Engineer: What surface of the target does the binder cover?

Analyst: A patch of strands and neighbouring loops on a PaaI family thioesterase from Weissella ceti. All the structures and binding effects here are computed, and confirming them would take experiments.

Engineer: The target sequence is MTVSKFFHLNAEILTAELVTVTLPITAQTKQPYGVVHGGINALIAEEAASLGANEALKAADRTDVVAVGVDIQTHHLAAVSQGVLEGRATPIHIGGRIQTWKVSIREMITDTPTAFSTVTLTTMPLPK

The binder is a nanobody, numbered sequentially along its chain, and starts as EVQLVESGGGLVQAGGSLRLSCVASGINLKNHQMAWYRQPPGNERDWVATIYHRRKYYADSVKGRFTVSRDNAKNTLYLQMNSLEPEDTATYYCWDKKNKIWGQGTLVTVSS

A model of the two together, with the target as the first chain:
């Protein structure tokens, strides 16, 4: 069971310029006081940015490497307790070795912003 | 005037089914993000289901039992409710995200 399957993360748009992922709010995503655990925002940001970074590598014909996360900074905004979280990742900078992505996270039913993240990724050789 | 009008509520035994309708007037719902909410007696309004284009999302409590759908020609949103439980007892509301309007609600009572 992967993290993506456990939390039902689904990529709705998947390109080198834009990634959207959705994560339904369930009991498993909540902290003890009944709102979504702030770490779920960071999880969405990591997933969306990683998917986008790998799409950018494919678009540049870089099939010998994979993107790996180096740093995530997440600013938590409103707390929510129901609905569906959506992360929208767009590139800030696509370099040869370093990529930086921006991810906006919102509860999409009410359009309530829940977080804003930056994600820095590097490249690593694919395992043989 | 812009209105959403729910219908199809009523009294049903546990295990039964109901189909709710939400008819829009004064607006065209095509391509709108629409939702169903419910308010159990004495409680806050809870999200039930959302439809946007061909994507459908459901609260955990209703997944597999409820289906949201839309008929653009009739300007109508539907909620098919199967395998009803007493905990499904609530006033059900439709919601149009674009115009930020609620319907008046339709009461569903599920008896044991």

Each step modifies the parent, meaning the best design so far. What does Y57W do in CDR2?

Analyst: Tyr57 has no contacts to assign, since the starting design cannot be placed reliably on the target. Predicted affinity rises with the swap, making this the parent. Trp57 lies against the target's Thr22, Val84 and Met108, and its broad ring probably suits that largely nonpolar patch.

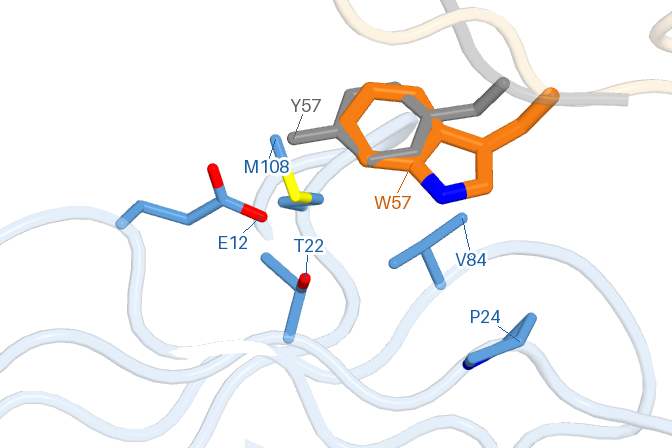
Y57W beside target Glu12, Thr22, Pro24, Val84 and Met108, with the old side chain gray, the new one orange and the target blue. Here and below, any dashes link polar atoms that lie close in one sampled model; the description keeps to bonds found in a majority of the models.

Engineer: And Y52N, in the same loop?

Analyst: Tyr52 rests on target Met108. Predicted affinity is much higher, so Asn52 carries forward. It makes no lasting contact itself, but the binder's Tyr37 now meets target Ile109, and its Trp47 packs against target Gln82 with a backbone hydrogen bond. Removing the bulky ring may let the framework settle closer.

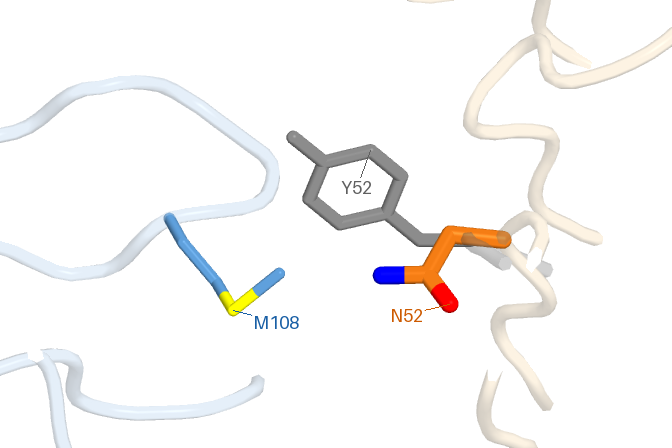
Y52N with target Met108.

Engineer: What about W57F?

Analyst: In this parent, Trp57 spans target Thr22, Pro24, Val84 and Met108. The swap is expected to hurt. Phenylalanine keeps only Val84 and Met108, apparently too small to cover the patch. The binder also loses Tyr37's contact with Ile109 and Asp60's hydrogen bond to the backbone of target Ala27.

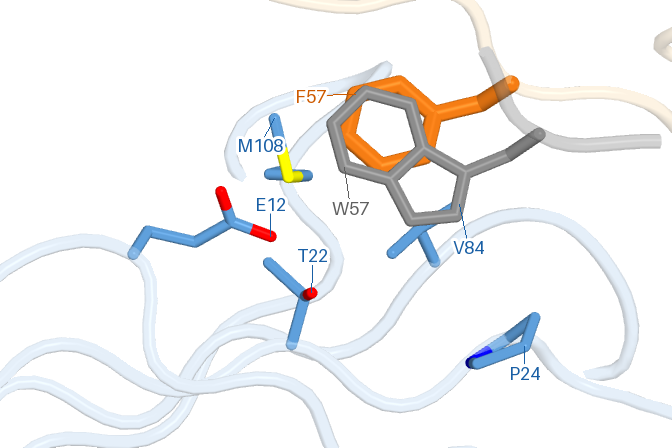
W57F with target Glu12, Thr22, Pro24, Val84 and Met108.

Engineer: How does R55N fare?

Analyst: Arg55, in CDR2, lies along target Asn10 and Glu12 and forms a salt bridge with the glutamate. Predicted affinity falls sharply, and the binder's placement becomes uncertain. A short, neutral amide presumably cannot replace arginine's reach and charge.

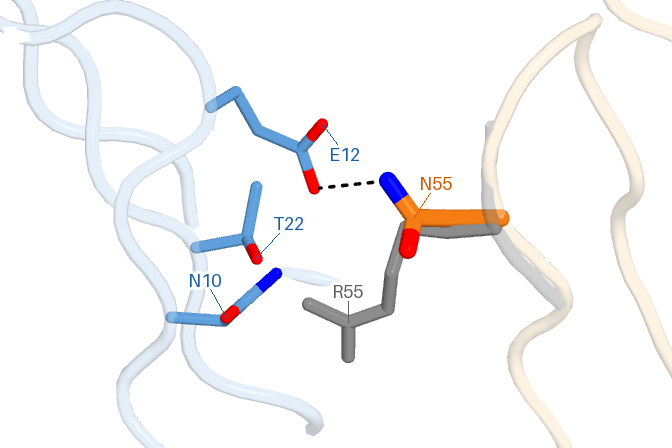
R55N with target Asn10, Glu12 and Thr22.

Engineer: And R55N+K100R together?

Analyst: Arg55 has its bridge to Glu12, while Lys100 in CDR3 just brushes target Asp111. Predicted affinity is far lower. Asn55 hydrogen-bonds to Glu12, and Arg100 grazes target Thr110 and Asp111. The binder's Lys97 gains contact with Ile109, but Trp57 leaves Pro24 and Asp60 loses its bond to Ala27. R55N alone could explain the drop, so the effect of K100R is unclear.

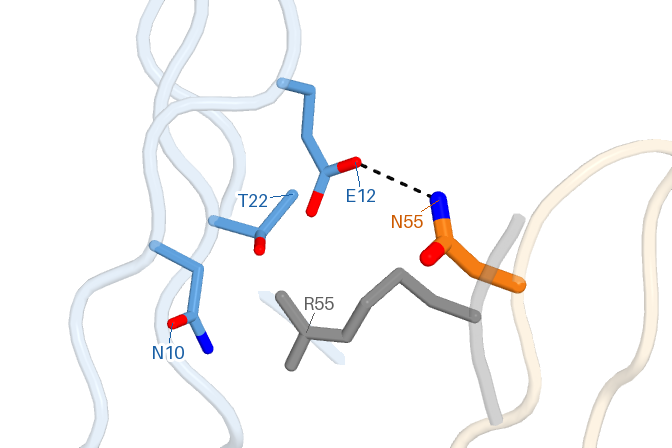
R55N with target Asn10, Glu12 and Thr22, from the paired swap.

Engineer: What happens next door with R54S?

Analyst: Arg54 also forms a salt bridge with target Glu12, and hydrogen-bonds to its backbone. Predicted affinity is about unchanged, and the parent stays. Serine holds no stable contact, which suggests Arg54's bonds are dispensable while Arg55 is present.

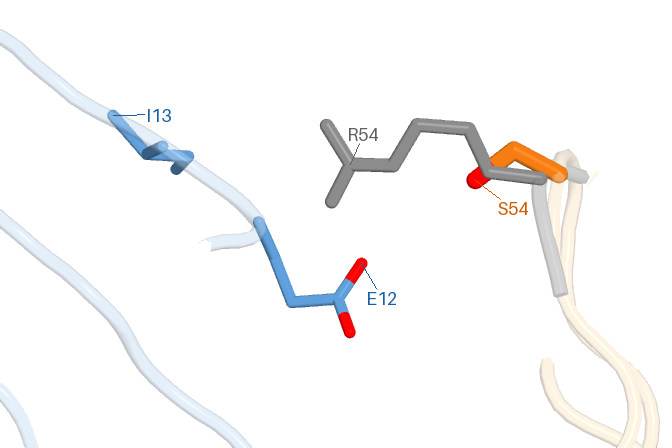
R54S with target Glu12 and Ile13.

Engineer: How about K100I?

Analyst: Lys100 has only that glancing contact with target Asp111. This swap is expected to hurt badly. Isoleucine finds no lasting partner, and Trp57 slips off Pro24. Losing a positive charge near the aspartate may matter, but the contacts do not explain so large a drop.

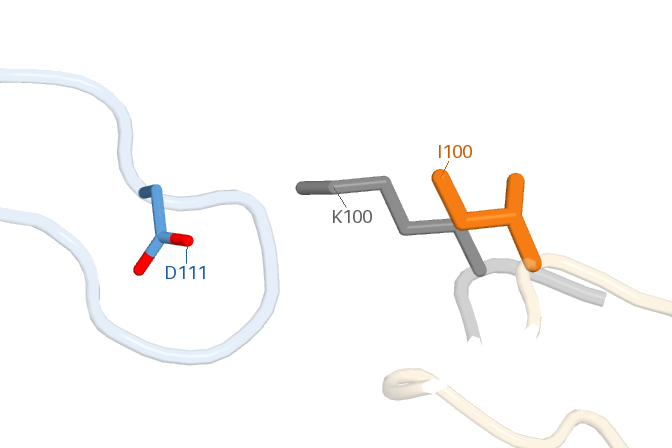
K100I with target Asp111.

Engineer: What does W57L give?

Analyst: It replaces the ring covering target Thr22, Pro24, Val84 and Met108. Predicted affinity falls steeply, with no dependable placement left. Being hydrophobic seems insufficient here without a broad, flat surface.

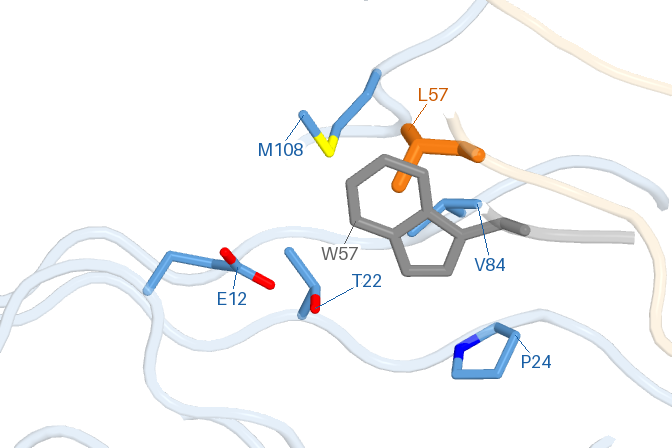
W57L with target Glu12, Thr22, Pro24, Val84 and Met108.

Engineer: And R55Q?

Analyst: Arg55 again starts against target Asn10 and Glu12. With glutamine, predicted affinity is much lower and the binding position is unresolved. It is longer than asparagine but still neutral, so the missing salt bridge is a likely cause.

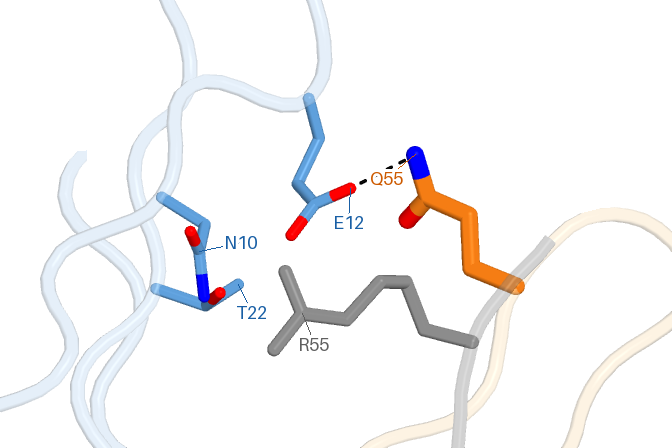
R55Q with target Asn10, Glu12 and Thr22.

Engineer: What about R55H?

Analyst: The same arginine gives up its pairing with target Glu12. A large fall in predicted affinity follows, again without a reliable pose. Histidine is shorter and mostly uncharged at neutral pH, probably making it a poor substitute.

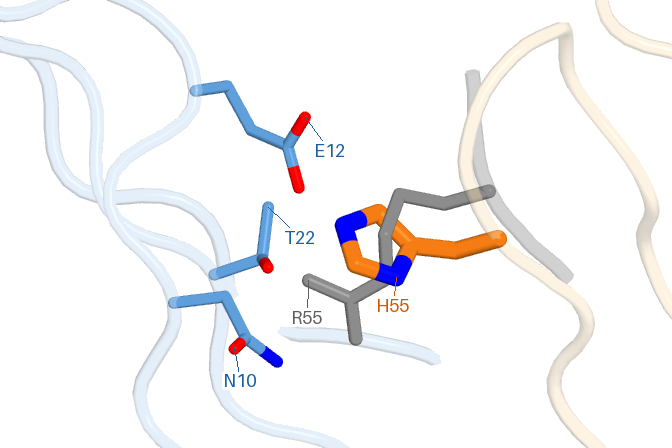
R55H with target Asn10, Glu12 and Thr22.

Engineer: How does R54D compare with the parent?

Analyst: Arg54 engages both the side chain and backbone of target Glu12. Predicted affinity is lower. Aspartate makes no persistent contact, and Trp57 loses Pro24. Since serine is tolerated, the trouble is probably a negative charge near the glutamate.

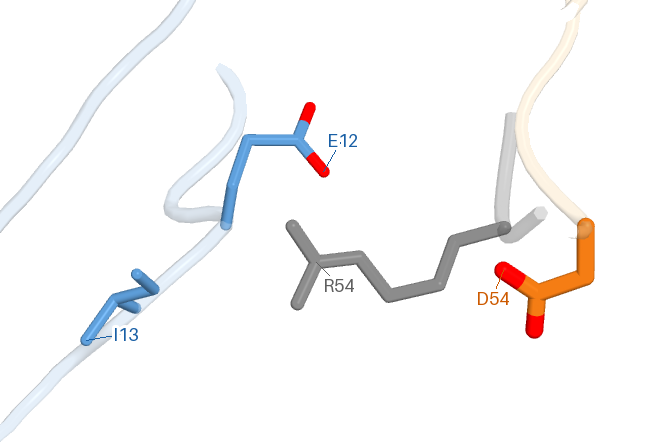
R54D with target Glu12 and Ile13.

Engineer: Next is T50V+R55L.

Analyst: Thr50 in CDR2 sits against target Ile109, and Arg55 against Asn10 and Glu12. The pair is expected to hurt greatly, and the binder has no trustworthy placement. Losing Arg55 fits the earlier steps, but neither swap is isolated.

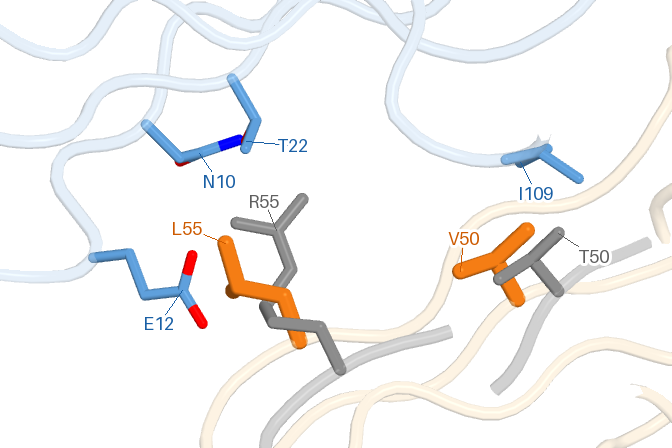
T50V+R55L with target Asn10, Glu12, Thr22 and Ile109.

Engineer: What comes of N31G+W57Y?

Analyst: Asn31 in CDR1 has no regular partner, while Trp57 covers target Thr22, Pro24, Val84 and Met108. Predicted affinity falls a long way. Gly31 also stays out of contact. Tyr57 hydrogen-bonds to Glu12 and Thr22 and packs against Thr22 and Val84, but misses Pro24 and Met108. That lost coverage may contribute, though the glycine could too.

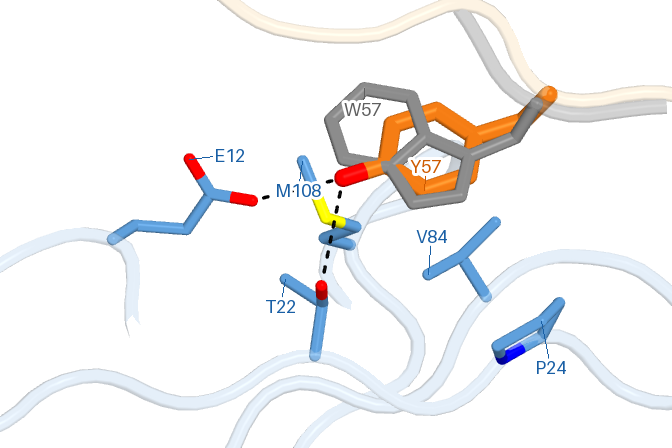
W57Y with target Glu12, Thr22, Pro24, Val84 and Met108, from the paired swap.

Engineer: And A35N+R55I?

Analyst: Ala35 in CDR1 skims target Ile109, and Arg55 bridges to Glu12. Predicted affinity ends up far lower. Asn35 still only skims Ile109, and Ile55 has no stable contact. The binder's Gln33 loses its hydrogen bond to Met108's backbone, and Trp57 loses Thr22 and Pro24. The missing arginine is the likelier cause, though Asn35 may share the blame.

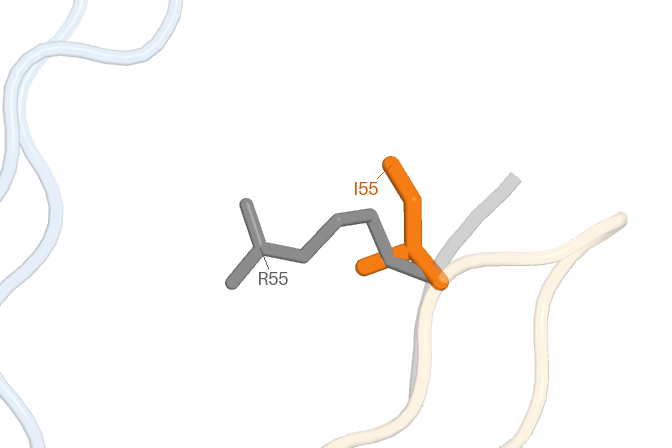
R55I, with the old binder laid onto the new pose and no target residue near enough to draw.

Engineer: What does R54Y do?

Analyst: It removes Arg54's salt bridge and hydrogen bond to target Glu12. Predicted affinity is much lower, and the pose becomes uncertain. Serine gives up those bonds at little cost, so the rigid ring may simply fit poorly.

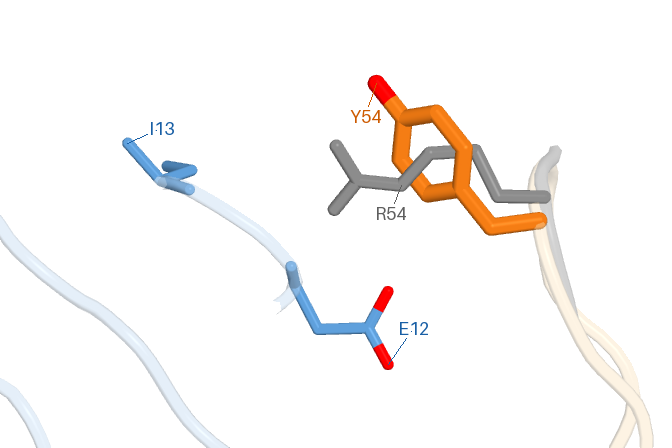
R54Y with target Glu12 and Ile13.

Engineer: How about N31G+Q33L in CDR1?

Analyst: Asn31 makes no lasting contact, and Gln33 hydrogen-bonds to the backbone of target Met108. The pair is expected to help greatly and becomes the parent. Gly31 remains without a partner, while Leu33 nestles against target Met108 and Ile109. Matching those nonpolar side chains plausibly outweighs the lost hydrogen bond, but the two swaps share the credit because neither appears alone.

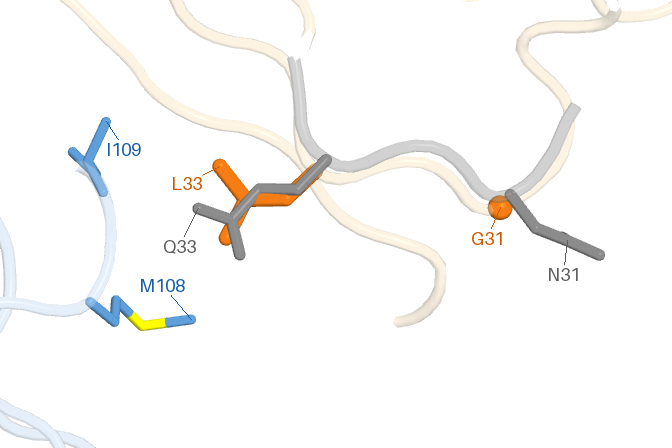
N31G+Q33L with target Met108 and Ile109.

Engineer: And W57Y on this parent?

Analyst: Trp57 still spans target Thr22, Pro24, Val84 and Met108. Predicted affinity falls. Tyrosine again hydrogen-bonds to Glu12 and Thr22 and rests on Thr22 and Val84, while the binder's Arg54 gains packing against Glu12. These gains apparently cannot repay the loss of Pro24 and Met108.

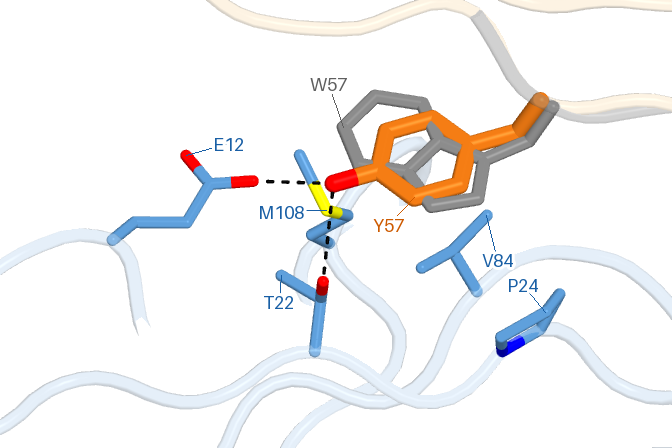
W57Y with target Glu12, Thr22, Pro24, Val84 and Met108.

Engineer: What about L33W?

Analyst: Leu33 touches target Met108 and Ile109. Predicted affinity is far lower with tryptophan, which keeps only Met108. The binder's Ala35 gains packing on Ile109 and its Lys97 on Met108, but Trp47 loses Ile109 and Trp57 loses Met108. The larger ring probably pushes the interface out of register.

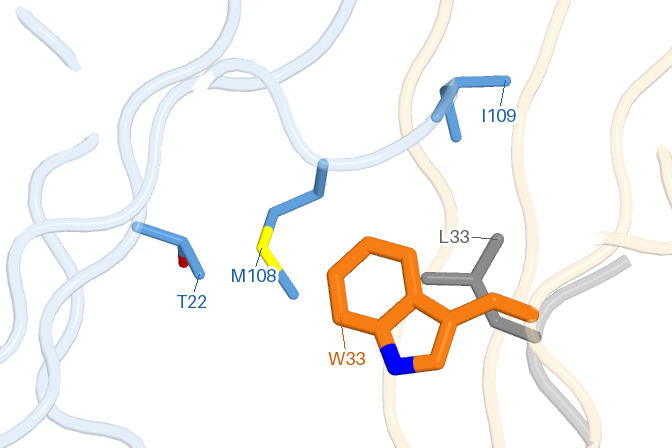
L33W with target Thr22, Met108 and Ile109.

Engineer: Which design is best overall?

Analyst: The one carrying N31G+Q33L+Y52N+Y57W. Its predicted affinity is far higher than the start's, and its interface is modelled with confidence.

Its sequence is EVQLVESGGGLVQAGGSLRLSCVASGINLKGHLMAWYRQPPGNERDWVATINHRRKWYADSVKGRFTVSRDNAKNTLYLQMNSLEPEDTATYYCWDKKNKIWGQGTLVTVSS

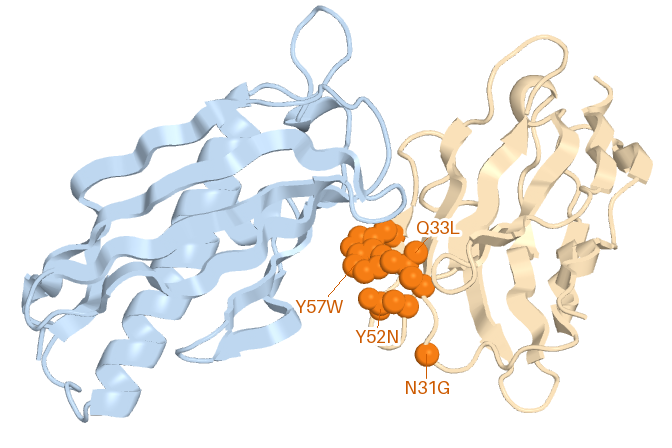
The final complex, with the target pale blue, the binder pale orange and the side chains that differ from the start as orange spheres.

Engineer: So what does this target want from a binder?

Analyst: The predictions favor snug nonpolar packing flanked by positive charges. The target's Met108 and Ile109 loop takes a medium-sized hydrophobic residue, the binder's Leu33, introduced together with Gly31. The binder's Tyr37, Trp47, Thr50 and Trp95 also gather around Ile109. The target's strand patch around Thr22, Pro24 and Val84 prefers Trp57 to every smaller side chain tried.

Target Glu12 calls for Arg55, as every design replacing it has much lower predicted affinity. Binder position 54 accepts arginine or serine. On the other flank, the binder's Lys97 forms a salt bridge with target Asp111 despite sitting near the like-charged Arg106, and the predictions favor keeping Lys100 too. Framework residues add hydrogen bonds, from Trp47 to target Gln82, Asp60 to target Ala27 and Lys63 to target His8, though no swap probes them.

In the binder, the predictions argue against tryptophan at 33, tyrosine rather than asparagine at 52, aspartate or tyrosine at 54, isoleucine at 100, and giving up either Arg55 or Trp57.